Client: How can a small helical binder grip a site where greasy side chains lie among acidic and basic ones? The target is an LPS-assembly lipoprotein from Phyllobacteriaceae.

Target sequence: MTGSVNDNIRSKLASISINQPGDRVTQEVRNNLIFLFGGGAGEPTSPVYSLQLGISSRDLSLLLVQNATNDKSGQPTAGSMRMTGNYTLTRLSDGKVVGNGTRIVTADYDAPRQRYAVLRAQRDANIRAAREVAEAINLSIAQDLSKL

Starting minibinder: SDAARKRMLRELLRLAERYLRRSEAQLARAERNDNGSPGARNAIAETRQVIRELRQARRNFRRKLAQ

Structure prediction before any mutation:
């Protein structure tokens, strides 16, 4: 059936182009979304929709470090990375916004004392958060497209 | 086909339920860590809004699946 929810959503997802990111965190979310939308086929050559992303990442570990949960041995405190993804989906034919929203995820990490280990843990948490926020945005876009 | 439509809707519903559980856990954590700051209050409010939207998505997919 042409116009069925299943056929329509998959085809529409594959027709989304995503704006070029201004930073690494947004690039990571974008890369995940390209895969989710196209299933490995890459970005469309003739897009029908444009997706604008705004991604921010905030390390909440300063609050966790200041809590009484730190032990006397200097054992590393757990950190938490909060990622907020804003999106706006626009139909290119008429410029109409067909969906927008905000998604928030948190990714935890161990905060060891060694400097390079902390930096790697923070990077790994950002990568995990980017995957999760991309999946949440994909779900929201699927819902937005299901209404058309 | 109707079977393909229902399969997609079930997958979307399962995804919505998974992210709803994750968002509820995030809210509980944010509420436990609430120090009264504007940043903490904003995080709670934003997470509550996400939960409302995911509940709406779950209702939408359930309704479409019942049709």
């Amino acid at each position: 059936m042409t116009g069925s929810v299943n056929d329509n959503i998959r085809s529409k997802l594959a027709s989304i182009s995503i704006n070029q990111p201004g930073d690494r965190v947004t690039q990571e979310v974008r890369n995940n979304l390209i895969f989710l939308f196209g299933g490995g086929a890459g970005e469309p050559t003739s897009p029908v929709y444009s997706l604008q992303l705004g991604i921010s990442s905030r390390d909440l570990s300063l609050l966790l470090v200041q809590n009484a949960t730190n032990d006397k041995s200097g054992q590393p405190t757990a950190g938490s990375m909060r990622m907020t993804g804003n999106y706006t989906l626009t139909r290119l034919s008429d410029g109409k916004v067909v969906g927008n929203g905000t998604r928030i995820v948190t990714a935890d990490y161990d905060a060891p004392r060694q400097r390079y280990a902390v930096l790697r843990a923070q990077r790994d948490a950002n990568i995990r958060a980017a995957r999760e926020v991309a999946e949440a945005i994909n779900l929201s876009i699927a819902q937005d497209l299901s209404k058309l | 086909s109707d079977a393909a439509r229902k399969r997609m809707l079930r997958e979307l519903l399962r995804l919505a339920e998974r992210y709803l559980r994750r968002s509820e856990a995030q809210l509980a954590r944010a509420e436990r860590n609430d120090n009264g700051s504007p940043g903490a209050r904003n995080a709670i409010a934003e997470t509550r809004q996400v939960i409302r939207e995911l509940r709406q998505a779950r209702r939408n997919f359930r309704r479409k699946l019942a049709q």

Consultant: It has to cover the nonpolar surface while giving nearby charges suitable partners, across both helices and strands. All structures and outcomes here are computed by modelling the interface, and none is measured. Each trial is compared with the parent, the best design so far.

Client: Take A57F with K64F. On the binder's second helix, Ala57 grazes target Gln143 and Lys64 grazes target Ser146.

Consultant: The pair ranks far lower, with no reliable pose. Two large rings may be too much for this polar patch, though neither is tested alone.

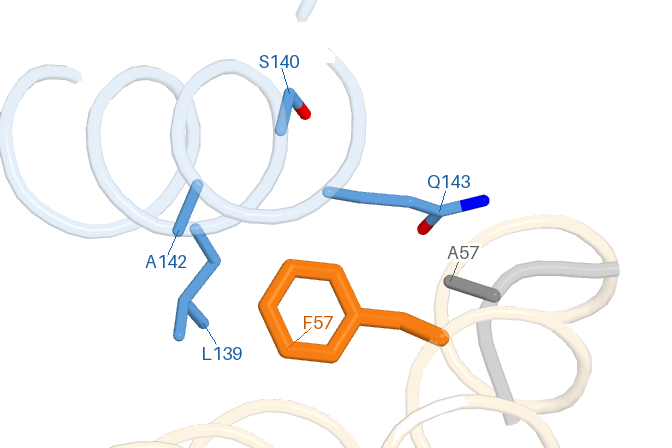
A57F near target Leu139, Ala142 and Gln143, with the old side chain gray, the new one orange and target residues blue. Only one of the repeated predictions is pictured each time, with dashes for its possible hydrogen bonds; the text goes by what most predictions agree on, which may be fewer bonds.

Client: And A57E alone, at that same light contact with target Gln143?

Consultant: It comes out behind in the prediction, and its placement is uncertain. Position 57 may have little room for anything beyond alanine.

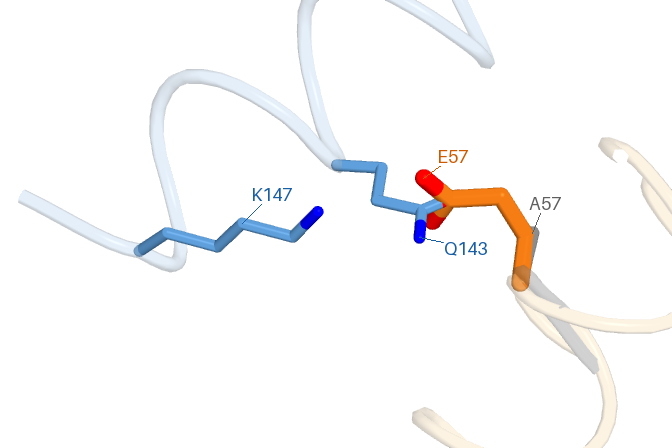
A57E laid onto the parent's pose, with target Gln143 and Lys147.

Client: What about Y19F with F61N? Tyr19, on the binder's first helix, packs against and hydrogen-bonds to target Glu135; binder Phe61 rests on target Gln143.

Consultant: Predicted affinity is lower, and no dependable pose emerges. Losing either the hydroxyl at 19 or the ring at 61 could be responsible.

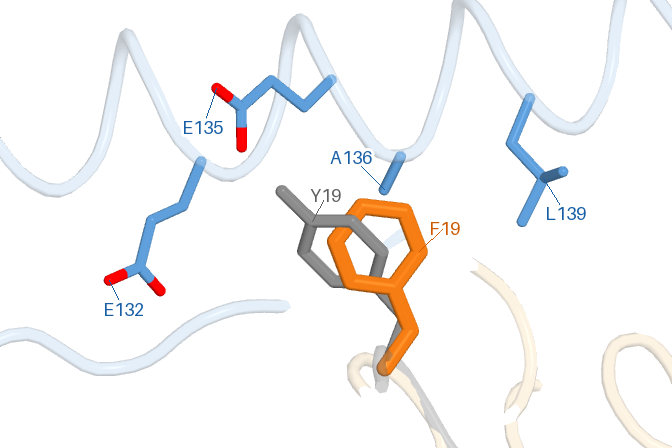
Y19F laid onto the parent's pose, with target Glu132, Glu135 and Leu139.

Client: L12W with Q26T? Binder Leu12 packs on target Ala142, and binder Gln26 on the target's strand at Val105 and Thr106.

Consultant: This ranks lower, without a trustworthy structure. Tryptophan may be too bulky, or threonine too short and poorly suited to a helix.

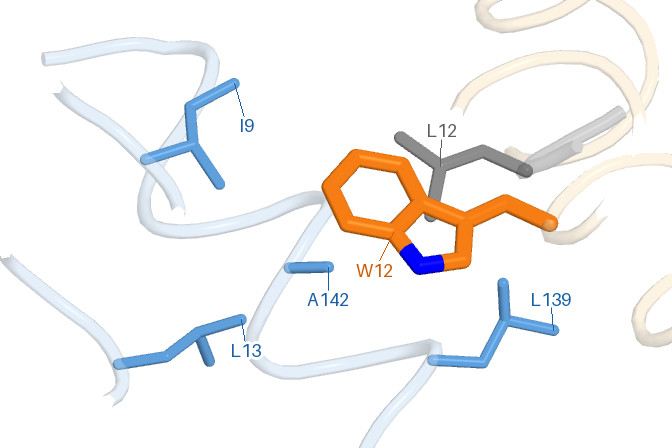
L12W with target Ile9, Leu13, Leu139 and Ala142.

Client: G39T with A43V? On the binder's second helix, Gly39 has no steady contact and Ala43 just brushes target Arg82.

Consultant: The ranking is essentially unchanged, so the starting design stays. Binder Thr39 meets target Leu63 and binder Val43 packs on target Arg82, but these contacts seem too peripheral to matter.

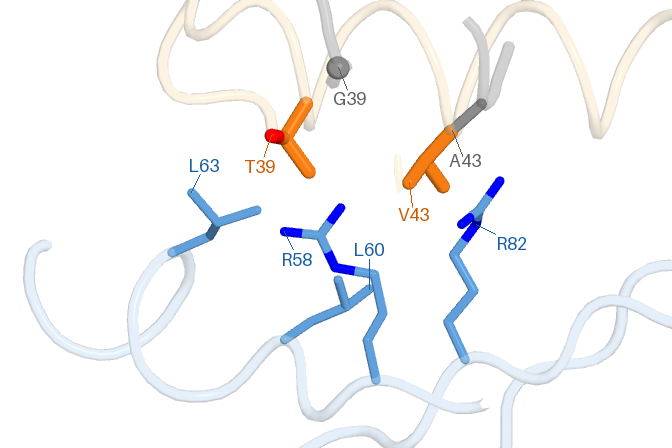
A43V and G39T with target Leu60, Leu63 and Arg82.

Client: M8Y? Met8, early in the binder's first helix, skims target Asn6 and Arg10.

Consultant: It ranks higher and becomes the parent. Binder Tyr8 packs against target Ile9, Arg10 and Leu13. A broad, rigid ring probably covers this nonpolar patch better than flexible methionine.

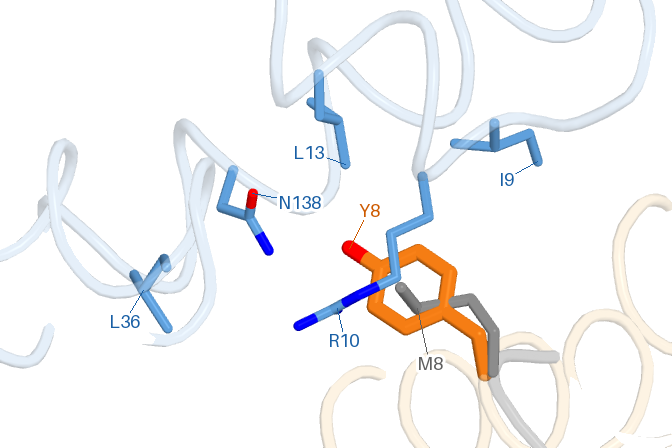
M8Y with target Ile9, Arg10 and Leu13, the old binder laid onto the new pose.

Client: Next door, L9D? Binder Leu9 only grazes target Ile9.

Consultant: Predicted affinity falls. Binder Asp9 brushes target Asn6, while binder Tyr19 gains packing on target Glu132 but loses the hydrogen bond it makes in this parent to target Ile104's backbone. Aspartate may weaken the helix or sit poorly beside a greasy patch.

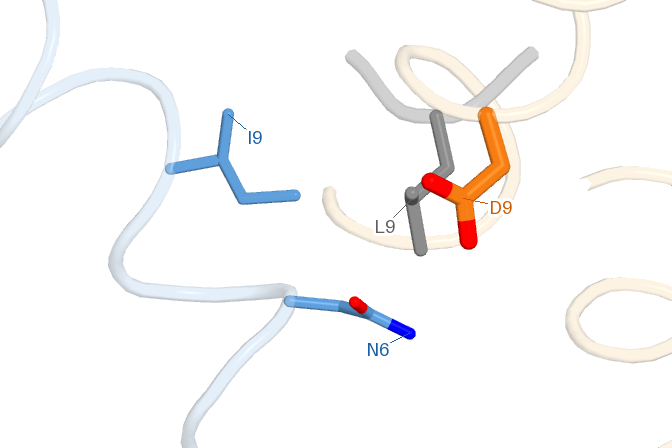
L9D with target Asn6 and Ile9.

Client: F61H with K64E? Binder Phe61 now packs on target Ala142 and Gln143, and binder Lys64 on target Ser146.

Consultant: The variant comes out far behind in the prediction, with no convincing pose. Both replacements tried for Phe61 are more polar, which suggests a need for its nonpolar ring, but each comes with another swap.

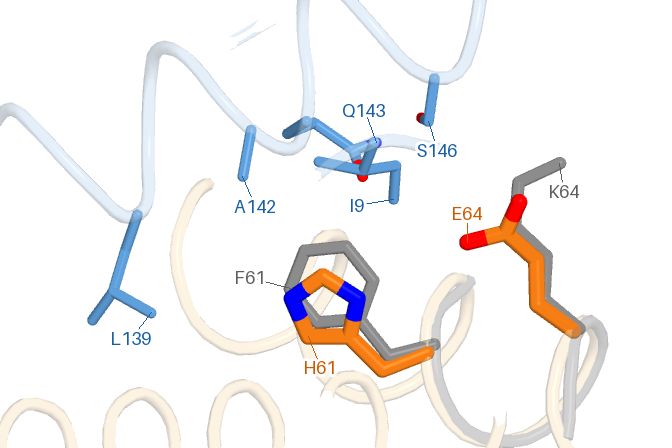
F61H and K64E laid onto the parent's pose, with target Ala142, Gln143 and Ser146.

Client: R18F with V50N? Binder Arg18 forms a salt bridge with target Glu135, and binder Val50 packs on target Arg103.

Consultant: That ranks lower. Binder Phe18 finds no steady partner, though Asn50 still meets target Arg103. The pose shifts, taking binder Tyr8 off target Leu13 and binder Tyr19 off the strand. The lost charge pair or the added polarity at 50 could explain it.

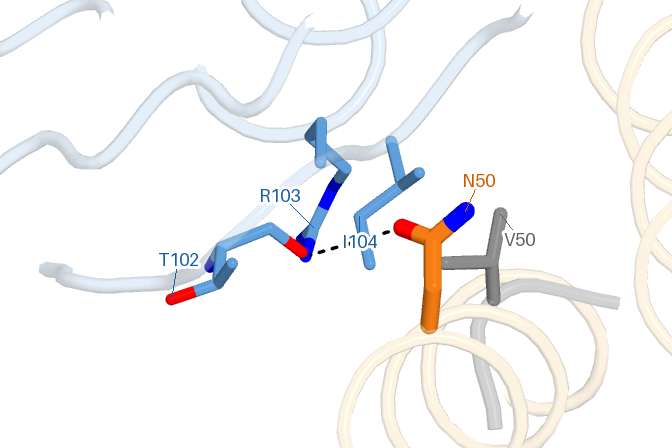
V50N with target Thr102, Arg103 and Ile104.

Client: Y19N with R29K? Binder Tyr19 bonds to target Ile104's backbone and packs on target Val105 and Ala136. Binder Arg29 hydrogen-bonds to target Thr106 and pairs with target Asp108.

Consultant: Predicted affinity is higher, and both swaps carry forward. Binder Asn19 hydrogen-bonds to target Glu135 and packs on Leu139, while binder Lys29 keeps the salt bridge. A compact polar residue may suit this border between acid and grease, though the credit cannot be divided.

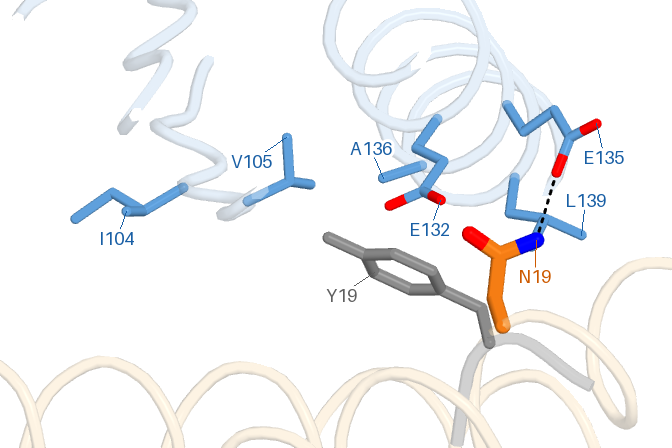
Y19N with target Ile104, Glu135, Ala136 and Leu139.

Client: K29H with N60S? Binder Lys29 pairs with target Asp108; binder Asn60 packs on target Gln143 and hydrogen-bonds to it and Ser146.

Consultant: The design ranks much lower. Binder His29 scarcely reaches target Asp108, and binder Ser60 keeps the packing but neither hydrogen bond. Both are shorter and histidine is mostly neutral, so the loss of polar anchors at both ends is a plausible cause.

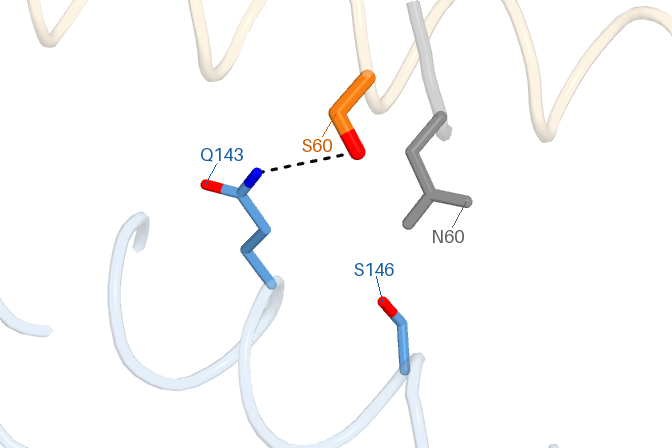
N60S with target Gln143 and Ser146.

Client: L12M? In this parent, binder Leu12 packs on target Ile9 and Ala142.

Consultant: It falls behind in the prediction. Binder Met12 only skims target Leu139 and Ala142, and binder Tyr8 and Asn19 lose packing too. Leucine's branched shape probably fits more snugly.

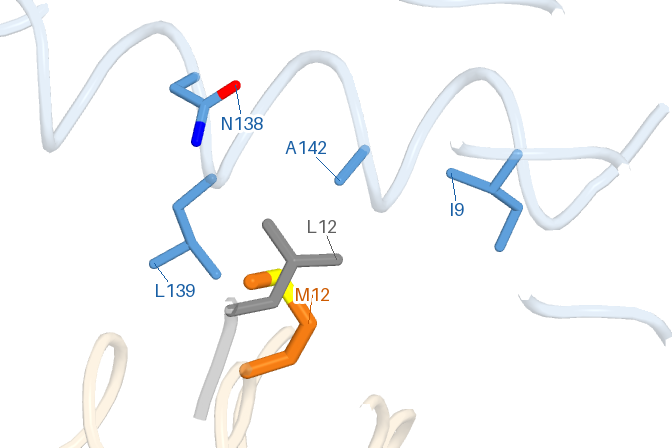
L12M with target Ile9, Leu139 and Ala142.

Client: And L12M together with A16L, where binder Ala16 sits against target Leu139?

Consultant: Predicted affinity is far lower. Both new side chains pack on target Leu139, and binder Tyr8 again leaves target Leu13. Since the drop exceeds that of L12M alone, leucine at 16 probably adds crowding.

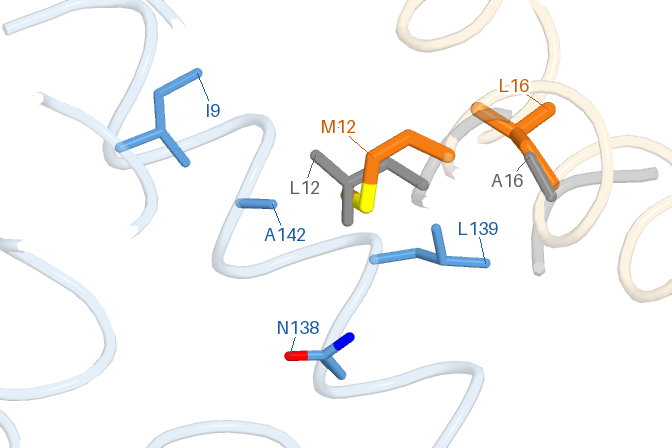
L12M and A16L with target Ile9, Leu139 and Ala142.

Client: R22K? Binder Arg22 packs on target Glu132 and forms salt bridges with both it and Glu135.

Consultant: The prediction is about level, and the parent stays. Binder Lys22 keeps its hold on target Glu132 alone, while binder Gln26 gains a hydrogen bond to target Ile104's backbone. One salt bridge may be enough here.

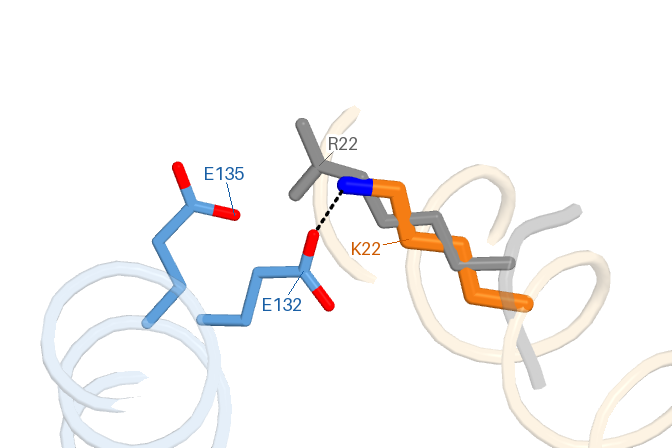
R22K with target Glu132 and Glu135.

Client: V50L with K64H? Binder Val50 rests on target Arg103, and binder Lys64 on target Ser146.

Consultant: This comes out far ahead in the prediction and becomes the parent. Binder His64 packs on target Ser146 and hydrogen-bonds to it, while binder Leu50 lightly touches target Arg103, Ile104, Val105 and Ala136. Binder Phe61 gains target Leu139, and the hydrogen bond to target Gln143 passes from binder Asn60 to Ala57's backbone. The second helix may be seated better, but neither swap is isolated.

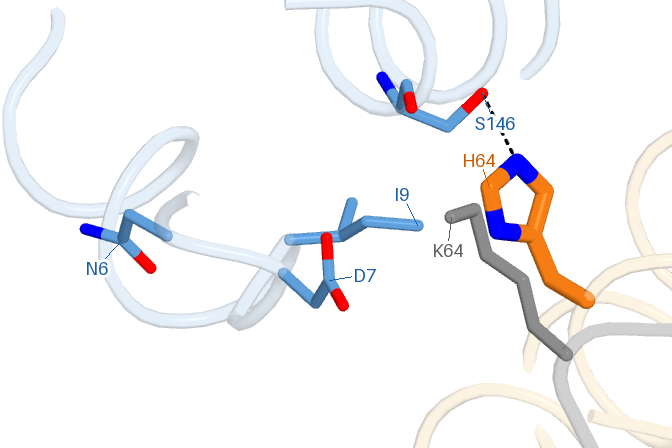
K64H with target Asp7, Ile9 and Ser146.

Client: R22A with E46R? Binder Arg22 bridges target Glu132 and Glu135; binder Glu46 packs on target Arg82 and Ile104 and pairs with that arginine.

Consultant: It ranks far lower. Neither new residue holds a contact, and binder Tyr8, Asn19 and Lys29 lose interactions as well. Alanine abandons two acids and arginine faces a like charge, so disrupted charge pairing is the likely cause.

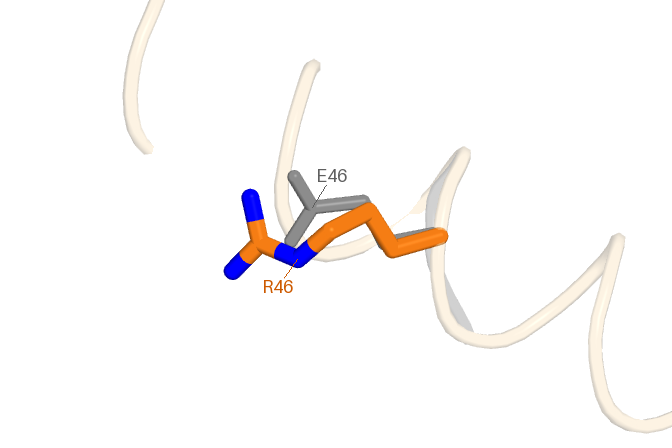
E46R with the old binder laid onto the new pose and no target residue close enough to draw.

Client: Which design is best overall?

Consultant: The one carrying M8Y, Y19N, R29K, V50L and K64H. It ranks far higher than the start, and its predicted interface is confident.

Final sequence: SDAARKRYLRELLRLAERNLRRSEAQLAKAERNDNGSPGARNAIAETRQLIRELRQARRNFRRHLAQ

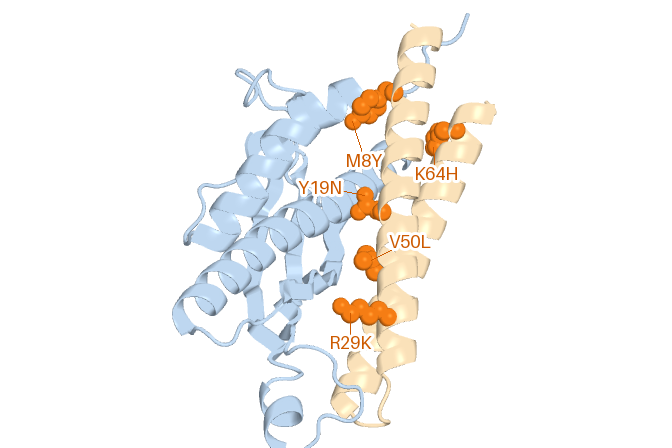
The final complex, target pale blue and binder pale orange, with side chains that differ from the start as orange spheres.

Client: So what does this target want from a binder?

Consultant: The predictions favor a closely fitted nonpolar center. Binder Tyr8 covers target Ile9, Arg10 and Leu13, while binder Leu12, Leu15, Ala16 and Phe61 gather around target Leu139 and Ala142, with leucine at 50 near the strand.

Around that center they favor matched charges: positive binder residues at 22 and 29 for target Glu132, Glu135 and Asp108, and binder Glu46 and Glu53 for target Arg82 and Arg103. Binder Asn19 supplies a hydrogen bond to target Glu135, and binder Asn60 and His64 bond to target Ser146.

They disfavor aspartate at binder position 9, methionine or tryptophan at 12, larger residues at 16 and 57, polar replacements at 61, and broken charge pairs. The evidence is firmest for Tyr8, Leu9, Leu12 and Ala57, where single swaps change the ranking; much of the rest comes from paired swaps or modelled contacts alone.